Editing a minibinder against 2-dehydro-3-deoxyphosphogluconate aldolase

The target is 2-dehydro-3-deoxyphosphogluconate aldolase from Alphaproteobacteria.

Target sequence: MKNLNFENINVLPILDIEKNVDPEKLIDALIDGKINTVEITLRNDEAFDNIKFIRKKFPDLILGVGTIVNVDQLKRTIDIGADFGISPGFETEIIKYAKENNFSYIPGVSTASEIISCLKFDCKFLKLFPAEPLGGISYLNSLSGPFPDVSFCPTGGINSDNYLSWLSQKNVLCVGGSWIAPKNDNNYDKIKKRALEVLKN

Starting binder sequence: GNSLKIQYDPNDPKAEQKMADFQRELAEEGIEISLDGITPEMLERLREAAAQNPKYSARAVAEKHPDGSTTLTVVLRPRR

Computed backbone of the complex, before any changes:
Amino acid sequence: MKNLNFENINVLPILDIEKNVDPEKLIDALIDGKINTVEITLRNDEAFDNIKFIRKKFPDLILGVGTIVNVDQLKRTIDIGADFGISPGFETEIIKYAKENNFSYIPGVSTASEIISCLKFDCKFLKLFPAEPLGGISYLNSLSGPFPDVSFCPTGGINSDNYLSWLSQKNVLCVGGSWIAPKNDNNYDKIKKRALEVLKN
Amino acid sequence: GNSLKIQYDPNDPKAEQKMADFQRELAEEGIEISLDGITPEMLERLREAAAQNPKYSARAVAEKHPDGSTTLTVVLRPRR
Repeated sequence: MKNLNFENINVLPILDIEKNVDPEKLIDALIDGKINTVEITLRNDEAFDNIKFIRKKFPDLILGVGTIVNVDQLKRTIDIGADFGISPGFETEIIKYAKENNFSYIPGVSTASEIISCLKFDCKFLKLFPAEPLGGISYLNSLSGPFPDVSFCPTGGINSDNYLSWLSQKNVLCVGGSWIAPKNDNNYDKIKKRALEVLKN
Repeated sequence: GNSLKIQYDPNDPKAEQKMADFQRELAEEGIEISLDGITPEMLERLREAAAQNPKYSARAVAEKHPDGSTTLTVVLRPRR
């Protein structure tokens, strides 16, 4: 089992792999850019086929699957051999299934009530989504008092202009964002360049 | 605490004292480093010094402002 340590990655690239993008060249560009952890979304019909290909081609990649909104998607994620799963929101049956299978899973939250629900399952590392529309860093900081032991991966509206401000917050383990490899971007040299520019530990 | 912050302006006549105070705060958290401005080389040394701490992980974030000052934040988290 790979060692998952989200506090060491700083930025989790979120990949929507469209038909005009070669998944092998995309992942190669990210690895050449010193990124070894990715989240691939389930927002298109090709998603699981791309995830399966990437898992086989890049066995050392720390491979996450995002946009998990039901248990069937989580089952498929586990079956493919992904390293972790992420949801944009909270759903009890998804959390239960992940725990029953000892699978690394990050619930999504937008509100204090959803955070309280996650704490019932000892889930203390949560995706905050959609981070900027909710109120940005001010919203995040309001959550630190009631939830001092909760850490977040803020996602939604984060880019090269604001991600460092998010990473300077004590309750942020990493941020999620698509700016490194935007949807439909097949300029792999530029993807590598943006990956190299990301803050590394 | 869980994060340490300095706003560093090399044109501030108190800049050296502010950096010395920040260095002392880091030492109180177990991060031993000599700071001389905020440069890429200093940030790398800071990250290396912090990585040797067995109880905490640390992230050093430098944000440069339009006025030429830099905010350096060191975020400390207990290792799990």

Everything said here about binding, structures and outcomes alike, comes from computational prediction and has not been measured.

1. A62E+E63D scores far below the starting design, which remains the running best. Both positions lie on the binder's second strand. Originally, A62 only grazes target L164, while E63 lies against L164 and S165 on a target helix and hydrogen-bonds to S165. The variant cannot be placed on the target with confidence. Aspartate keeps the charge but shortens the reach, and the new glutamate brings a charge near a leucine, so either edit could contribute.

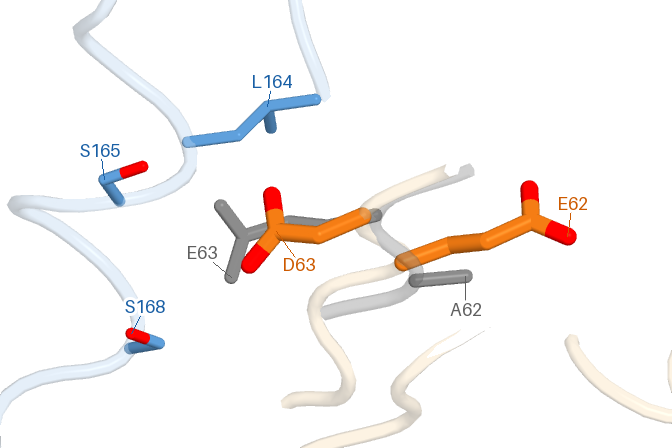
A62E+E63D overlaid on the earlier pose near target L164, S165 and S168, with old side chains gray, new ones orange and target residues blue. Throughout, dashed lines are the polar contacts of just the one model drawn; the discussion ignores those that don't recur across predictions.

2. R59M+E63H also lands far below the running best. Binder R59, on the second strand, hydrogen-bonds to target N10 and to the backbone of L167, V172 and L173, and rests against L167. Arginine suits such a site because its guanidinium group can donate to several acceptors at once, which methionine cannot do. No reliable pose emerges, though the loss of binder E63 may share the blame.

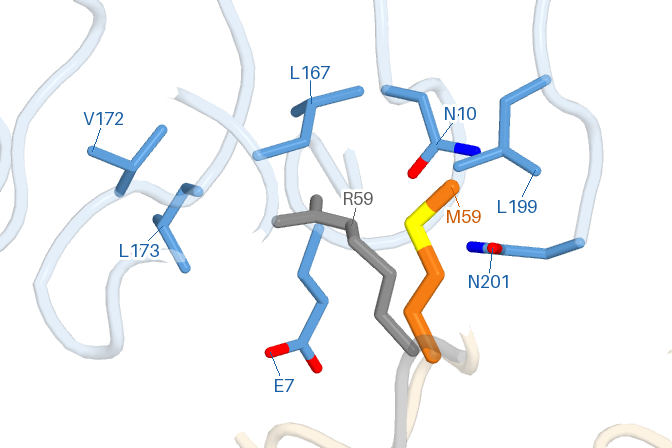
R59M overlaid on the earlier pose, with target N10, L167, V172 and L173.

3. R59Y+A60M+A62L+E63Y scores far below the running best. On the second strand, bulky hydrophobic residues replace alanines that only brush target L199 and L164, and tyrosines replace the hydrogen-bonding R59 and E63. A rigid ring with one hydroxyl is probably a poor substitute for either flexible, charged side chain, but without a dependable complex the effects cannot be separated.

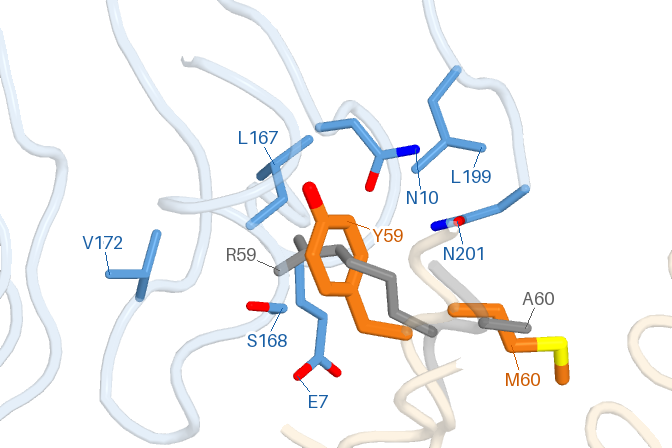
R59Y+A60M overlaid on the earlier pose, with target N10, L167, V172 and L199.

4. With N2F+A62S+E63I+R77W, the design falls far below the running best. Beforehand, binder N2 on the first strand skims target K170, and binder R77 on the third strand leans on target L173. Both become aromatic, position 62 gains a hydroxyl, and isoleucine at 63 cannot hydrogen-bond to target S165. The binder's placement becomes uncertain, so keeping its R59 is evidently not enough.

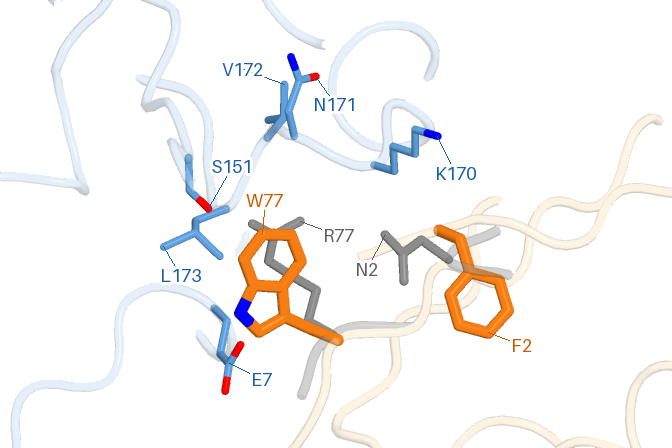
N2F+R77W overlaid on the earlier pose, with target K170, N171, V172 and L173.

5. R47I+R59K+E63H+R77E comes in far below the running best. Binder R47, on the second helix, has only glancing contact with target L199 and K200, so the strand edits seem likelier causes. Lysine at 59 keeps the charge without arginine's broad array of donors, histidine replaces the carboxylate bonded to target S165, and the charge beside target L173 is reversed. There is no trustworthy pose to show which matters most.

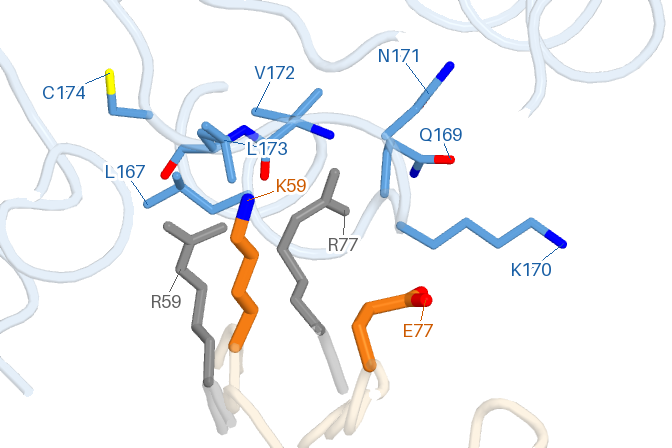
R59K+R77E overlaid on the earlier pose, with target L167, K170, V172 and L173.

6. R59K+A60S+A62G+E63Y likewise scores far below the running best. The binder again gives up the side chains that hydrogen-bond to target N10, S165 and the nearby backbone, and no convincing complex forms. Trading its lightly engaged alanines for serine and glycine may also destabilize the second strand. With so many changes, this is not a clean test of lysine.

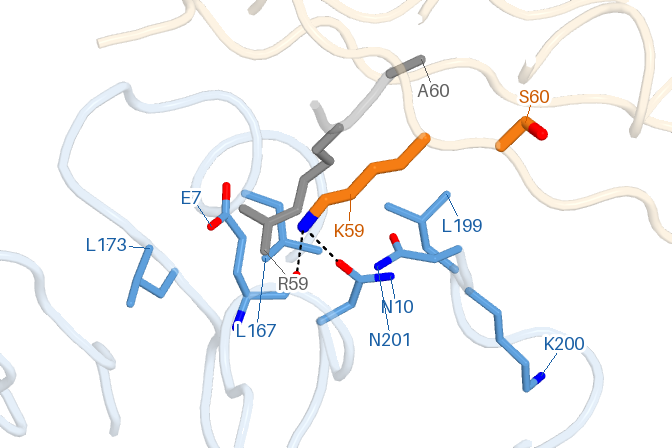
R59K+A60S with target N10, L167, L173 and L199.

7. S57A+T73Y ends up far below the running best. Alanine removes the second-strand hydroxyl that hydrogen-bonds to target E7, and tyrosine puts a large ring on the third strand where threonine sat against target S168. Binder R59 and E63 are intact, yet the pose is unreliable. The contacts do not reveal whether one edit or the pairing is responsible.

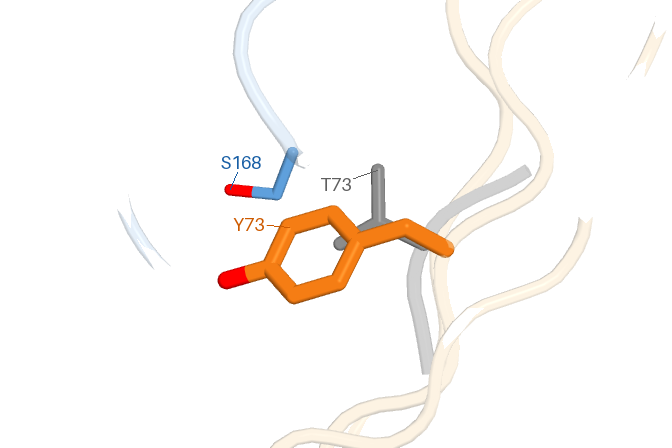
T73Y overlaid on the earlier pose, with target S168.

8. R59F+E63D scores far below the running best. Phenylalanine could in principle cover target L167 as the arginine does, but its ring offers no hydrogen bonds to target N10 or the backbone around V172. That loss, together with a shorter acid facing target S165, plausibly explains why the binder finds no well-defined position.

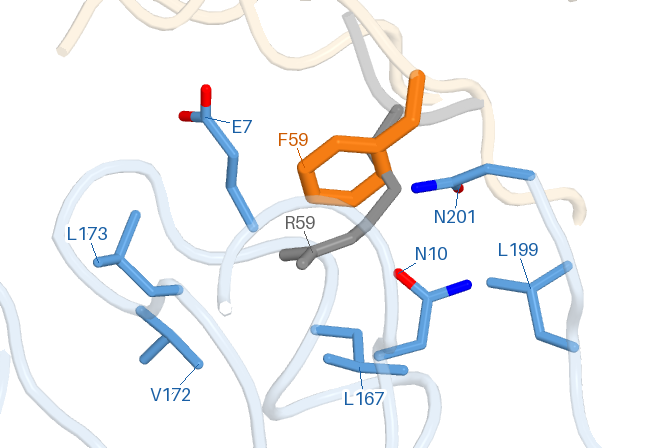
R59F overlaid on the earlier pose, with target N10, L167, V172 and L173.

9. R47K+E63G scores below the running best. This time there is a pose to inspect, and neither new residue keeps a steady contact. Position 47 had little to lose, whereas 63 gives up its hold on target L164 and S165, probably the greater cost. Elsewhere, binder S3 and K5 take over from V75 against target K170, and binder S57 loses its hydrogen bond to target E7.

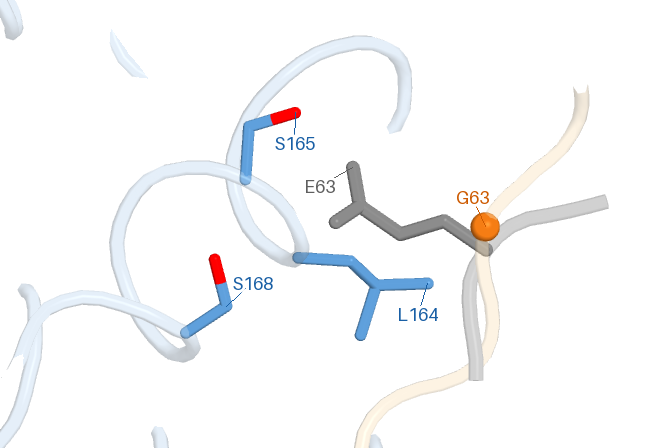
E63G with target L164, S165 and S168.

10. S57T+E63D also comes out below the running best. Binder T57 touches target E7 without serine's hydrogen bond, and D63 has no lasting contact with the target, suggesting that glutamate's extra methylene is needed to reach it. New hydrogen bonds from binder R77 to the backbone of target Q169 and V172 do not make up the difference. Since E63D retains a pose here, A62E and R59F probably added to the damage in variants 1 and 8.

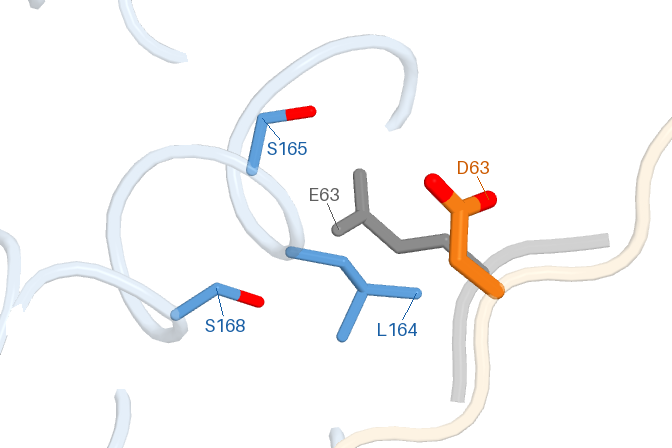
E63D with target L164, S165 and S168.

11. A15S+A50L+S57Y+T73Y scores about level with the running best and is not carried forward. The binder's helical positions 15 and 50 have no steady target contact before or after. Its Y57 rests on target E7 in place of the hydrogen bond, and Y73 meets target S168 as threonine did. Binder S3 gains a hydrogen bond to the backbone of that serine, while V75 leaves target K170. In this setting, then, both T73Y and loss of the E7 bond are tolerated, so the result of variant 7 seems to depend on alanine at 57 or on context.

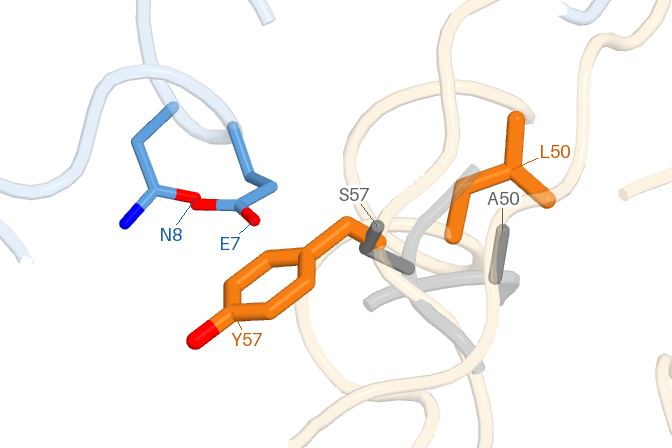
A50L+S57Y with target E7 and N8.

12. A51R+S57N scores above the running best and takes its place. On the binder's second helix, A51 had no stable contact, but arginine is long enough to hydrogen-bond to the backbone of N201, the target's last residue. Binder N57 preserves the hydrogen bond to target E7, a natural pairing of amide and carboxylate, and binder R77 gains one to the backbone of target V172. The added attachment from the helix is an attractive explanation, although neither edit is tested alone.

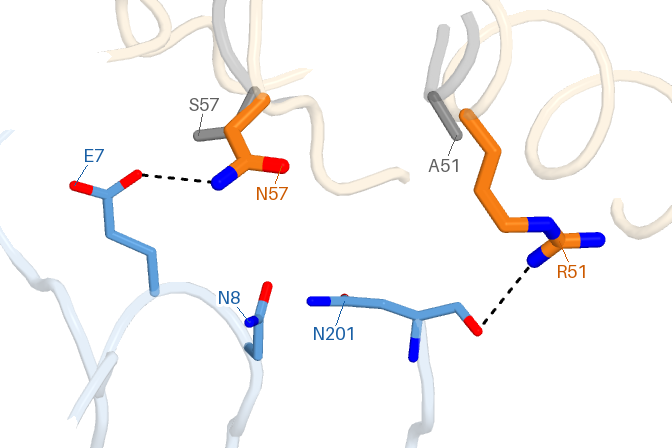
A51R+S57N with target E7, N8 and N201.

13. R59L+A60D+V61I+R77N drops far below the new running best. It removes the hydrogen-bond network of binder R59 and shortens R77, which now bonds to the backbone of target K170 and V172. It also places an acid near target L199 and enlarges binder V61, which fits against target L164, L167 and S168. No credible pose remains. Losing the arginines is a likely cause, but the other edits cannot be cleared.

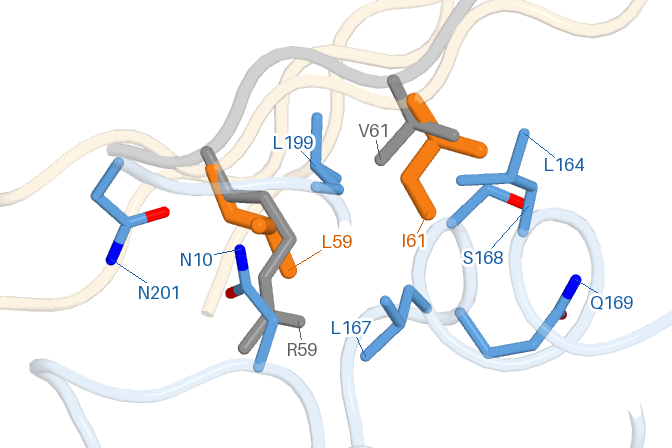
R59L+V61I overlaid on the earlier pose, with target N10, L164, L167 and S168.

14. G1S+S3A scores above the running best, and both edits are kept. At the binder's N-terminus, serine settles against target K170, where glycine had no consistent contact. On the first strand, A3 lightly touches target S168 as well as the K170 that S3 grazed. A closer fit at this edge may help, though the contact changes are small and the credit cannot be divided.

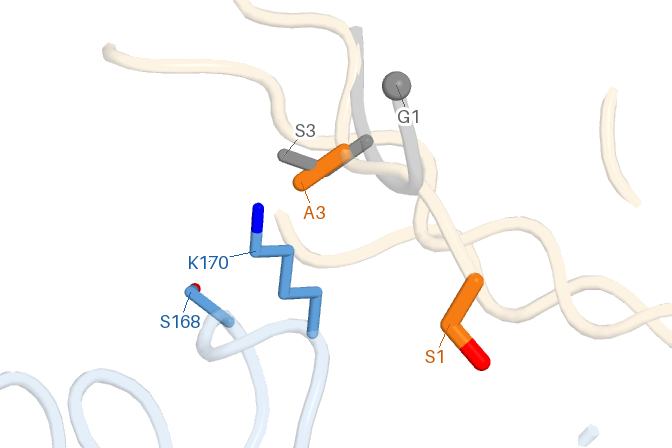
G1S+S3A with target S168 and K170, the old binder overlaid on the new pose.

15. N2A+E29K+M42N+K55R scores above the running best and is carried forward whole. Binder A2 skims target K170 just as asparagine did. Positions 29 and 42 in the binder's helices and 55 in a loop make no steady target contact either way, and binder S1 actually loses its packing against K170. The contacts do not explain this gain; an effect on the binder's own fold or charge is possible.

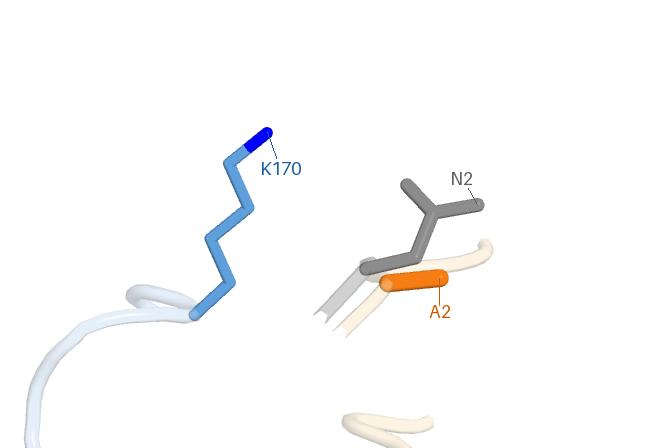
N2A with target K170.

16. A3V+T73F falls below the running best. Valine turns a light touch into real packing against target K170, and phenylalanine sits on target S168 in threonine's place. However, binder V61 loses its packing with target S168, as does binder E63 with target L164 and S165. Adding bulk to the first and third strands together may prop the second away from the target helix. A ring at 73 need not do that alone, given variant 11.

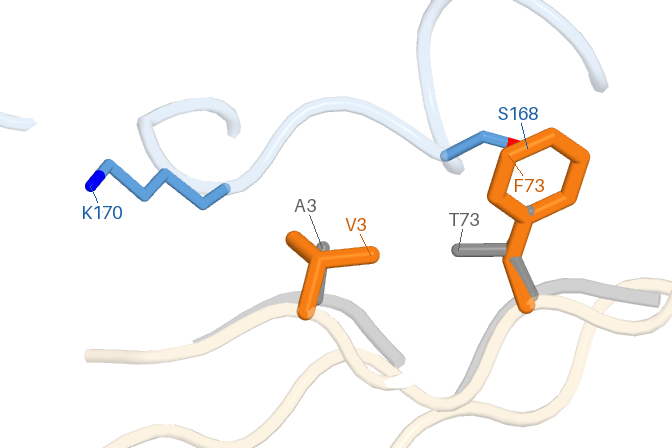
A3V+T73F with target S168 and K170.

17. K5R+R47L scores below the running best. On the first strand, the new arginine hydrogen-bonds to the backbone of target S168, which lysine only brushed. Leucine at 47 gives up faint contacts with target L199, K200 and N201, and binder R51 and R77 lose their bonds to the backbone of target N201 and K170, respectively. Those losses seem to outweigh the gain, and either edit could have caused them.

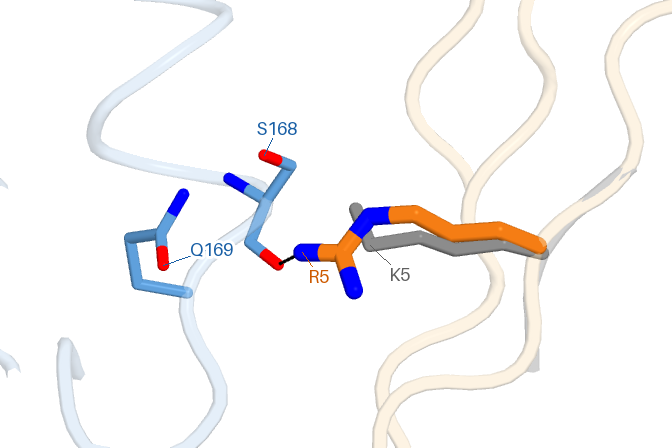
K5R with target S168 and Q169.

The best design overall is variant 15, which carries G1S+N2A+S3A+E29K+M42N+A51R+K55R+S57N. It scores far above the starting design, and its interface is predicted with confidence.

Final binder sequence: SAALKIQYDPNDPKAEQKMADFQRELAEKGIEISLDGITPENLERLREAARQNPRYNARAVAEKHPDGSTTLTVVLRPRR

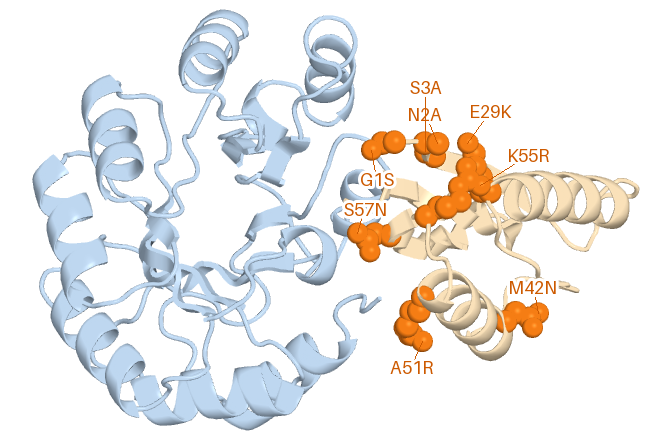
The whole final complex, with the target pale blue, the binder pale orange and side chains that differ from the start as orange spheres.

Against this target, the predictions favor a binder that lays its strands over target L164 through L173 and reaches exposed backbone with arginines. At the center, binder R59 hydrogen-bonds to target N10 and the backbone of L167, V172 and L173, and packs against L167 and L199. Binder E63 supplies an acid long enough to lie along target L164 and bond to S165. Every variant that changes either residue scores lower, although always with other edits present. Compact side chains complete the modelled fit: binder V61 against target L164, L167 and S168, and binder T73 and V75 against S168.

Around that center, the favored side chains are hydrogen-bond donors: binder R77 for the backbone of target K170 and V172, R51 for the backbone of target N201, and N57 for target E7. The best design also keeps small residues at binder positions 1 to 3, 60 and 62. The predictions argue against replacing R59 or R77, shortening or replacing E63, and enlarging positions 3 and 73 together. They also disfavor gaining a contact at the edge when established ones are lost in exchange.